# Antibody Recognition of a Cytoplasmic Protein

The target was a cytoplasmic protein, or possibly one domain of it: MKKILLVAFQGQPMCFIHVLLNGLELKTAGHECKIIIEGEATTLIPEIIKESHFLHGLYNQVKEAGLIEGVCKACSMKMQVFEQIEKTGLPLLDDMSGHPGMVKYIEKGFEIVNF

The starting antibody Fv, numbered sequentially along its heavy chain (HC) and light chain (LC), was: VH: QVQLVQSGAEVKKPGASVKVSCKASGYTSSFQSINWVRQAPGQGLEWMGEILLRYDFKYYDEKFQGRVTMTRDTSISTAYMELSRLRSDDTAVYYCARSFILENKGLDYWGQGTTVTVSS VL: DIQMTQSPSFLSASVGDRVTITCRASQSVSNNLAWYQQKPEKAPKRLIYKASTLSSGVPSRFSGSGSGTEFTLTISSLQPEDFATYYCQQRNDLPITFGQGTKLEIK

Backbone model:
């Protein structure tokens, strides 16, 4: 069993789909997976939660599987989507000067994969 | 060996619906998607949309939004395409074709095609 | 939507000829382009993907080149079995779009 932290940075939906599918695949294979949403990828959340978005179903599968660790607070403010993300109830991560810190995951044995 | 086998030819009246099946056999993958492509007589290829077999992802071309429904039954590795409110210009051969959603390698295996004829 | 335009729409050639078919995208598709061959009453067959990678089992006389908005399919020495319709297809963006086709006939 591996522990994998997937970090999504890019704002293109077709880049983000890699994160969603790999997350589900890791869980199906019996590994522990957590997903952190940072940078430009934060801008995807207000759109992807809409039922009309083509990734909506896949995103909900990932969310219902409990894979979403949280969203970078500082990044969401910089990208001007903070209030929209706050309304989702997703955890806003800020333990490293407003950003999610990586050290705690490394110390828990997570391998970090950036997208 | 990967193989896509489609359901048989259909003759329909205008206003009806048609549901075409596509059974995938051989190697299966979490990232395998089934694309639906149609071809009217004497015309080119027209993409209709795609659906993942394992996960909840589908995308419809805007031209078919509201008339097409793509579904799957993962237990029998089968995808379905249903087109409603048929009109005569929906007469075509309907193909299913495989791709991998994370790879840009095109459509590597194609079903044999299903002829749908819409006439009064 | 990215529009794909093939040139020519129709081509007449002799066995042994070198044939070039071009495909132009309305905006960049990087190298995310595939070529298909379709014979009458048959499903299309993938020849080339990622602009230039030859599919398994496809004869080496077929080659693809290009990136961005301009792509070519070349048949270096035309064989009798190569008379067919050829399509380009992009998947840089959804929806997937095809070129209108190039019908290659024997002269």
């Amino acid at each position: 069993m591996k522990k994998i932290l997937l970090v999504a940075f890019q704002g293109q939906p077709m880049c983000f789909i890699h994160v969603l599918l790999n997350g589900l695949e890791l869980k199906t294979a019996g590994h522990e997976c957590k997903i952190i949403i940072e940078g430009e990828a934060t801008t995807l959340i207000p759109e992807i939660i809409k039922e009309s978005h083509f990734l909506h179903g896949l995103y909900n599968q990932v969310k219902e599987a409990g894979l979403i660790e949280g969203v970078c607070k500082a990044c969401s403010m910089k990208m001007q989507v903070f209030e929209q993300i706050e309304k989702t109830g997703l955890p806003l991560l800020d333990d490293m000067s407003g950003h999610p810190g990586m050290v705690k995951y490394i110390e828990k044995g997570f391998e970090i994969v950036n997208f | 060996q990967v193989q896509l086998v489609q359901s048989g030819a259909e003759v329909k009246k205008p206003g009806a619906s048609v549901k075409v099946s596509c059974k995938a056999s051989g190697y299966t993958s979490s990232f395998q998607s089934i694309n639906w492509v149609r071809q009217a007589p004497g015309q080119g290829l027209e993409w209709m949309g795609e659906i993942l077999l394992r996960y909840d992802f589908k995308y419809y071309d805007e031209k078919f939004q509201g008339r097409v429904t793509m579904t799957r039954d993962t237990s029998i590795s089968t995808a379905y395409m249903e087109l409603s409110r048929l009109r005569s210009d929906d007469t075509a051969v309907y193909y299913c074709a495989r791709s991998f959603i994370l790879e840009n390698k095109g459509l590597d295996y194609w079903g044999q095609g299903t002829t749908v004829t819409v006439s009064s | 939507d990215i529009q794909m335009t093939q040139s020519p729409s129709f081509l007449s050639a002799s066995v042994g000829d070198r044939v070039t078919i071009t495909c132009r995208a309305s905006q960049s598709v990087s190298n995310n382009l595939a070529w298909y061959q379709q014979k009458p009453e048959k499903a299309p067959k993938r020849l080339i993907y990622k602009a230039s990678t030859l599919s398994s089992g496809v004869p080496s006389r077929f080659s693809g080149s290009g990136s961005g908005t301009e792509f070519t399919l070349t048949i270096s020495s035309l064989q009798p079995e190569d008379f067919a319709t050829y399509y380009c297809q992009q998947r840089n963006d959804l929806p997937i779009t095809f070129g209108q086709g190039t019908k290659l006939e024997i002269k």

All structures and binding effects here were model predictions, and experiments might show otherwise.

## The light-chain margin

The first candidate carried LC Asn92Glu, at a CDR-L3 position that had no lasting contact with the target. The predicted binding outcome, with the starting design as the point of comparison, was a wash, and the swap was dropped. The glutamate found no stable partner either, which probably explained why its charge mattered little. Elsewhere, HC Leu52 lost its packing against target Leu21.

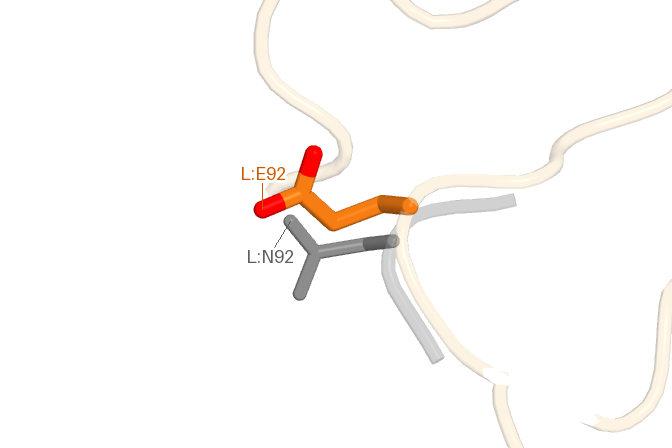
LC Asn92Glu is shown with the old side chain gray and the new one orange, with no target residue (blue in other close-ups) near enough to draw. These views use one predicted model apiece and draw its polar contacts as dashes; only those that persist from model to model count as bonds in the text.

## CDR-H2 and its neighbours

In CDR-H2, HC Asp56Arg replaced an aspartate that lay against target Gly57 and Gln61 and made backbone hydrogen bonds with target Leu58 and Gln61. Judged against the starting design, the swap conferred improved predicted binding, giving a new best design so far. Arginine preserved those contacts and added a salt bridge to target Glu64. A long, positive side chain presumably suited this acidic neighbour better than a short, negative one.

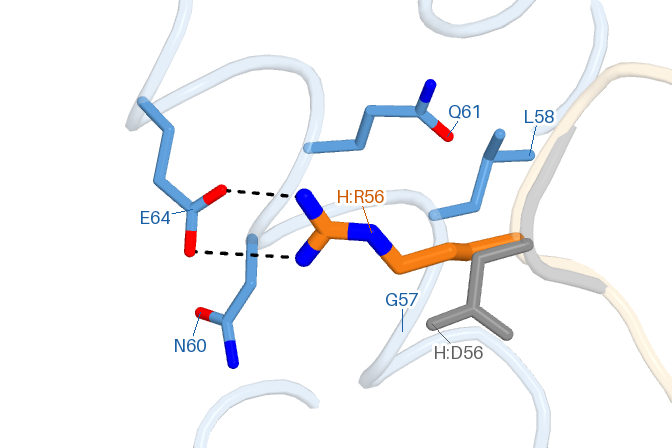
HC Asp56Arg is shown with target Gly57, Leu58, Asn60, Gln61 and Glu64.

HC Arg56Phe/Leu102Phe replaced both that arginine and a CDR-H3 leucine resting on target His18 and Leu21. It seemed from the prediction that this candidate bound far less strongly than the best design so far. No reliable bound arrangement emerged, so contacts could not explain the result, and neither swap could be blamed alone.

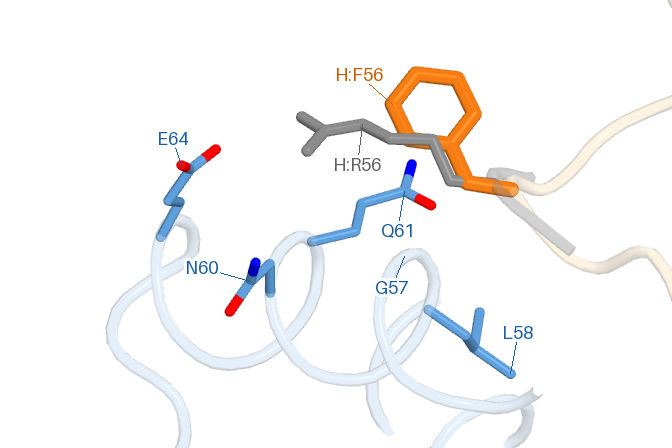
HC Arg56Phe, one swap of the pair, is shown with target Gly57, Leu58, Asn60, Gln61 and Glu64.

HC Arg56His/Phe57Tyr exchanged the salt-bridging arginine and its neighbour, which nestled among target Ile17, Phe54 and Leu55. All told, the candidate was predicted to bind more weakly and was set aside. Histidine kept the local packing and backbone bonds but lacked the salt bridge, while HC Tyr55 stopped packing against target Glu25. The new tyrosine touched the same residues as the phenylalanine had. The missing charge pair, a hydroxyl in nonpolar surroundings, or both may have been responsible.

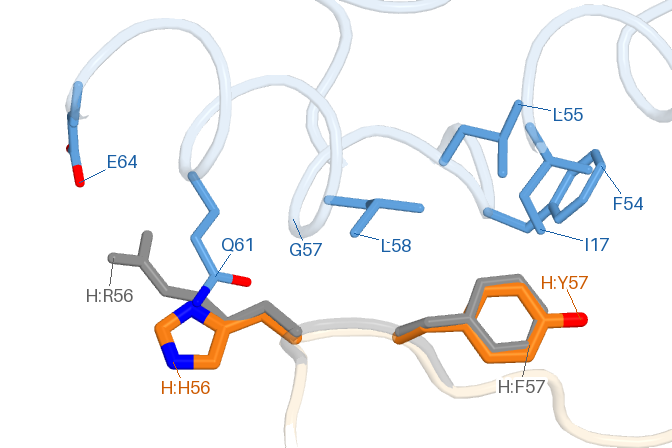
HC Arg56His/Phe57Tyr is shown with target residues including Ile17, Phe54, Leu55, Gln61 and Glu64.

HC Arg56Asp/LC Arg91Lys returned the partner of target Glu64 to aspartate and altered a CDR-L3 residue with no persistent target contact. The likely effect, as modelled, was that binding got weaker. The salt bridge disappeared, as did the packing of HC Tyr55 against target Glu25, although HC Phe57 gained contact with target Leu58. Because LC Lys91 also stayed unengaged, the charge reversal was the more plausible cause.

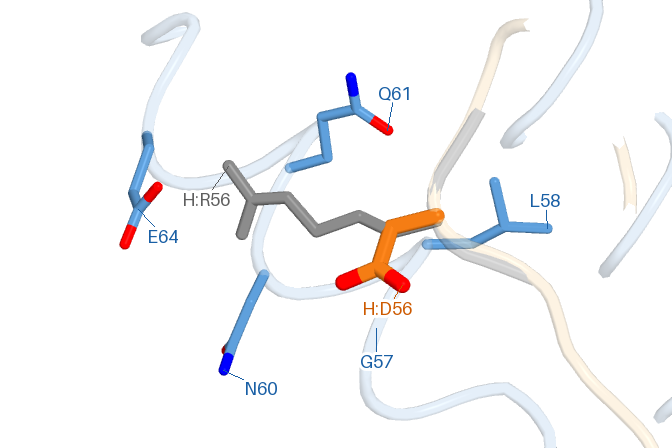
HC Arg56Asp is shown with target Gly57, Leu58, Asn60, Gln61 and Glu64.

HC Arg56Glu changed only the residue paired with target Glu64. The computed binding outcome, compared with the best design so far, was a loss, so arginine stayed. Glutamate retained the packing and backbone bonds without the salt bridge, suggesting that a longer acid was still no substitute for a positive charge.

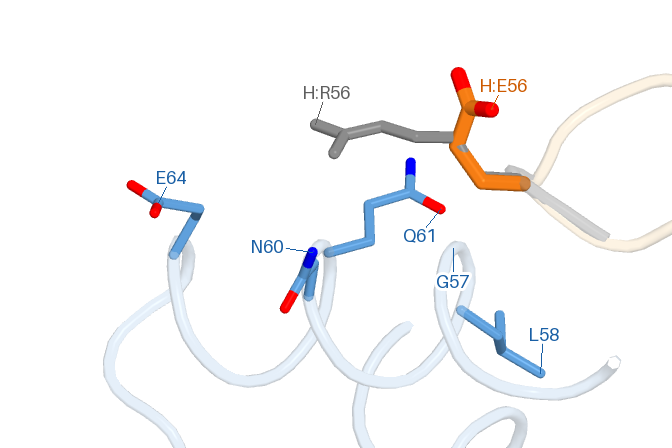
HC Arg56Glu is shown with target Gly57, Leu58, Asn60, Gln61 and Glu64.

## The nonpolar surface from target Phe54 to Leu21

HC Tyr59Gly removed a ring that leaned on target Phe54, a loop residue. Judged against the best design so far, the swap conferred diminished predicted binding. Glycine only grazed target Phe54, and a new contact between HC Ile101 and target Ile17 apparently did not compensate. Lost aromatic packing was the probable cause, perhaps compounded by a more flexible backbone.

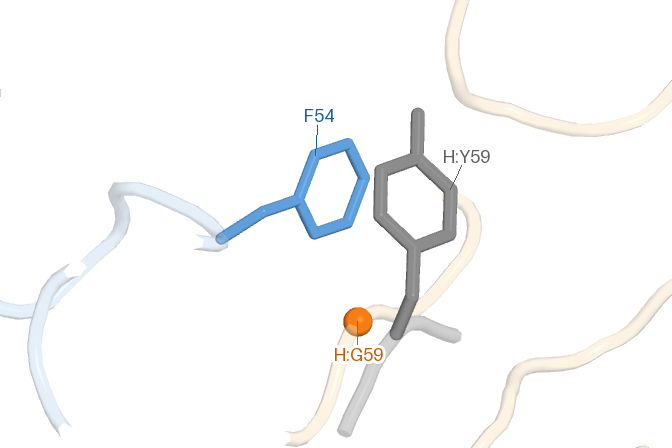
HC Tyr59Gly is shown with target Phe54.

HC Phe57Lys replaced the ring that sat against target Ile17, Phe54 and Leu55. In the model, this candidate seemed to bind far less strongly than the best design so far. It could not be placed on the target with confidence, leaving its contacts unknown. A reasonable inference was that lysine gave up the ring's packing and brought a charge into a nonpolar patch, where shedding water would be costly.

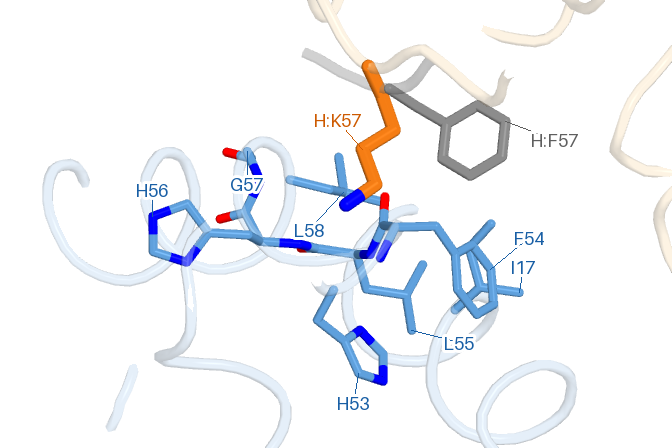
HC Phe57Lys is laid onto the earlier design's pose, with target residues including Ile17, Phe54, Leu55 and Leu58.

HC Leu102Tyr enlarged the side chain touching target His18 and Leu21. All told, the candidate was expected to bind more weakly, and leucine was retained. Tyrosine met the same partners, so the contacts offered no explanation, though a bulkier, more polar ring may have fitted less comfortably.

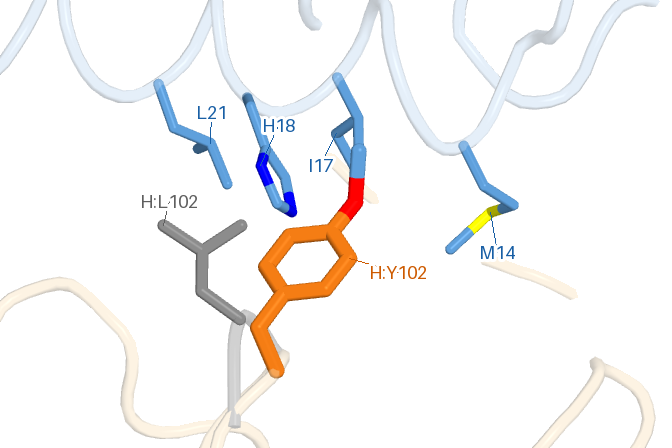
HC Leu102Tyr is shown with target Met14, Ile17, His18 and Leu21.

## Around target Glu25 and Glu64

HC Phe31Met/Arg54Lys changed a CDR-H1 ring lying on target Leu21 and Glu25, along with a CDR-H2 arginine that merely brushed target Gln61. The predicted effect was that binding got stronger, and both swaps joined HC Arg56 in the best design so far. Methionine kept the ring's partners, while lysine formed a salt bridge with target Glu25. Either that charge pair or the pliability of methionine could have helped, but their shares were not separated.

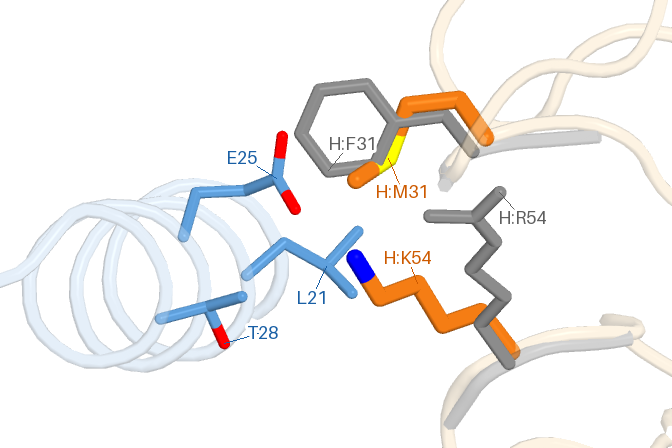
HC Phe31Met/Arg54Lys is shown with target Leu21, Glu25 and Thr28.

HC Met31Phe/Arg56Asp restored the starting residues in place of the methionine on target Leu21 and Glu25 and the arginine paired with target Glu64. The modelled binding outcome, relative to the best design so far, was a large loss. Phenylalanine kept the same partners and HC Tyr55 gained contact with target Leu58, but the bridge to target Glu64 vanished. The drop exceeded that seen with the earlier return to aspartate, hinting that methionine mattered too, although the backgrounds differed.

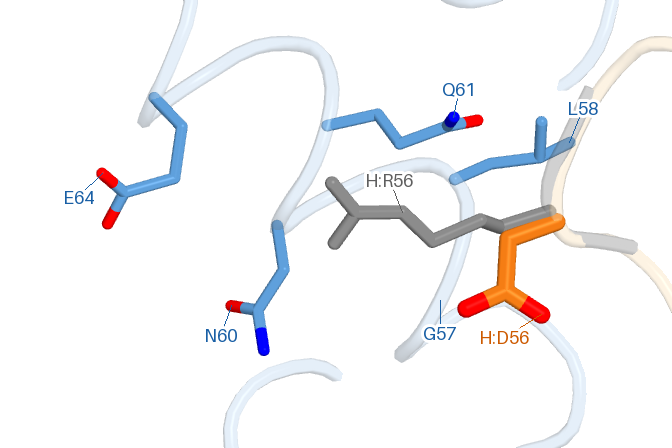
HC Arg56Asp, one swap of the pair, is shown with target Gly57, Leu58, Asn60, Gln61 and Glu64.

HC Arg56Phe, now made alone, again replaced the partner of target Glu64. Judged against the best design so far, it conferred diminished binding in the prediction and was discarded. Like histidine, aspartate and glutamate, phenylalanine kept the local packing and backbone bonds without forming the salt bridge. That shared pattern pointed to charge pairing as arginine's advantage.

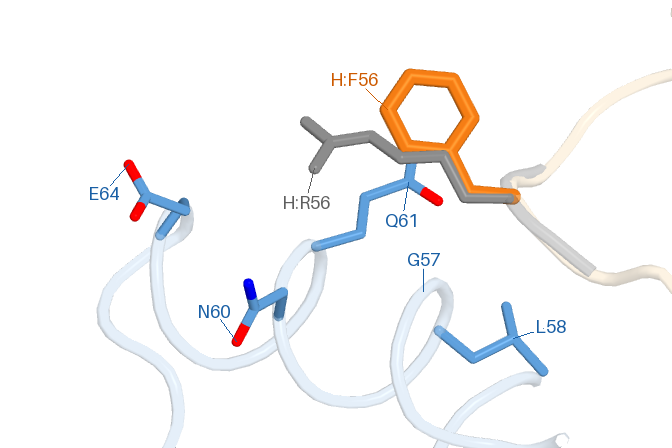
HC Arg56Phe is shown with target Gly57, Leu58, Asn60, Gln61 and Glu64.

## CDR-H1 and the surrounding loops

HC Ser33Thr/LC Pro95Glu altered residues in CDR-H1 and CDR-L3, neither of which consistently touched the target. It seemed from the model that this candidate bound more strongly than the best design so far, and both swaps were carried forward. Neither new residue engaged the target, but HC Ile101 now settled against target Ile17 and Leu21, while HC Tyr55 lost contact with that leucine. An indirect adjustment of the loops was plausible, though it could not be assigned to either swap.

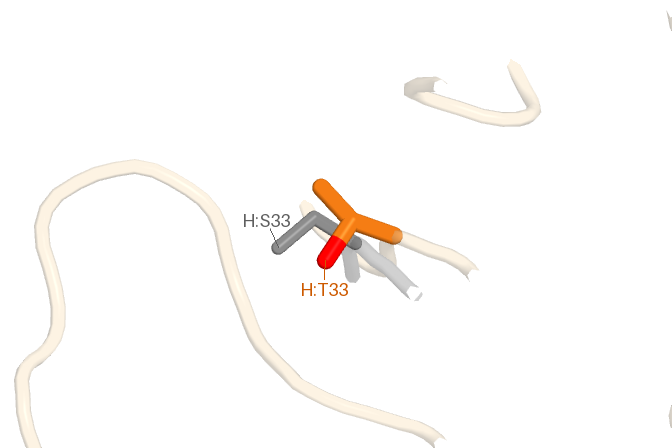
HC Ser33Thr is shown, with no target residue near enough to draw.

HC Ile101Phe put a ring in place of the CDR-H3 isoleucine resting on target Ile17 and Leu21. All told, the candidate was computed to bind more weakly, and isoleucine stayed. Phenylalanine reached the same residues, but HC Leu102 lost its contact with target Leu21, and HC Lys54 lost its salt bridge to target Glu25. The extra bulk may have displaced other parts of the interface.

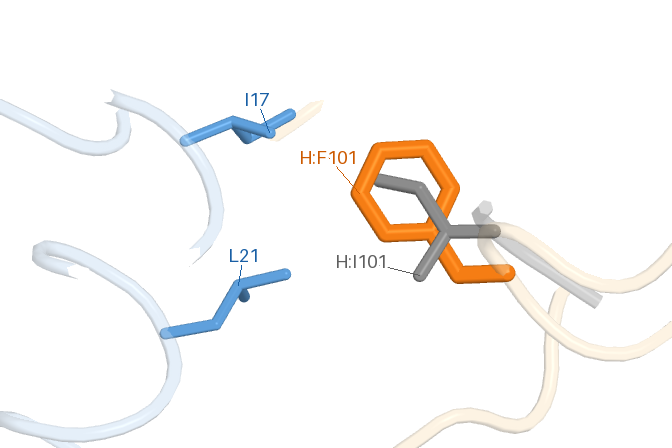
HC Ile101Phe is shown with target Ile17 and Leu21.

HC Ser30Thr/Leu52Glu replaced a serine hydrogen-bonded to target Glu25 and a leucine in marginal contact with target Leu21. The likely effect, as predicted, was that binding got much weaker. Threonine kept the hydrogen bond and added packing against target Glu25, whereas the new glutamate made no lasting contact and HC Phe57 parted from target Leu58. An unpaired charge beside the nonpolar surface was a plausible cause, but neither swap was tested alone.

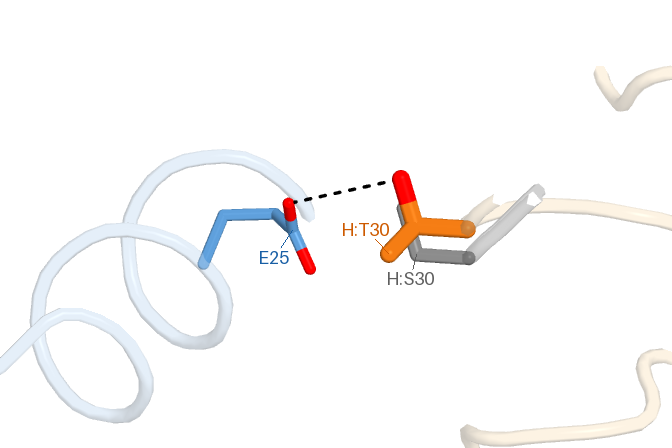
HC Ser30Thr is shown with target Glu25.

## The interface as a whole

The best design overall combined HC Phe31Met/Ser33Thr/Arg54Lys/Asp56Arg with LC Pro95Glu. It was predicted to bind far better than the starting design, and its interface was modelled with confidence.

Its sequence was: VH: QVQLVQSGAEVKKPGASVKVSCKASGYTSSMQTINWVRQAPGQGLEWMGEILLKYRFKYYDEKFQGRVTMTRDTSISTAYMELSRLRSDDTAVYYCARSFILENKGLDYWGQGTTVTVSS VL: DIQMTQSPSFLSASVGDRVTITCRASQSVSNNLAWYQQKPEKAPKRLIYKASTLSSGVPSRFSGSGSGTEFTLTISSLQPEDFATYYCQQRNDLEITFGQGTKLEIK

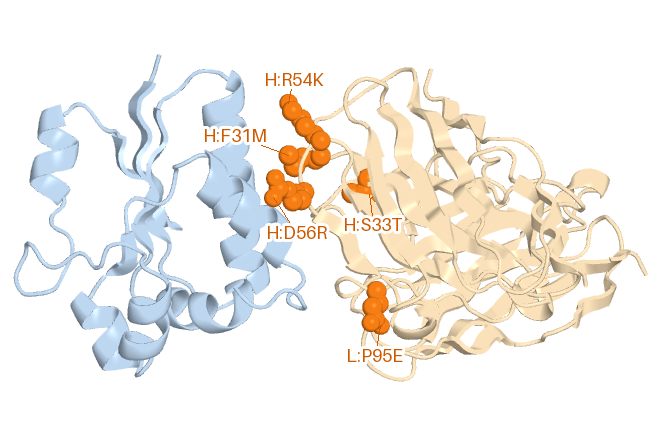
The final complex is shown with the target pale blue, the binder pale orange and the side chains that differ from the start as orange spheres.

The predictions favored nonpolar packing combined with positive charges that reached the target's glutamates. HC Arg56 paired with target Glu64 and outperformed every alternative tried. HC Lys54 paired with target Glu25, which also took hydrogen bonds from HC Ser30 and HC Tyr55.

Aromatic rings suited HC positions 57 and 59, beside target Phe54, which LC Leu94 also touched. Around target Ile17, His18 and Leu21, the favored side chains were nonaromatic and hydrophobic: HC Ile101, HC Leu102 and, less certainly, HC Met31. HC Thr33 and LC Glu95 were favored as a pair, without steady target contacts of their own.

The changes to avoid, by these predictions, were acidic or aromatic residues at HC 56, lysine at HC 57, removal of the ring at HC 59, aromatic bulk at HC 101 or 102, and possibly an acid at HC 52.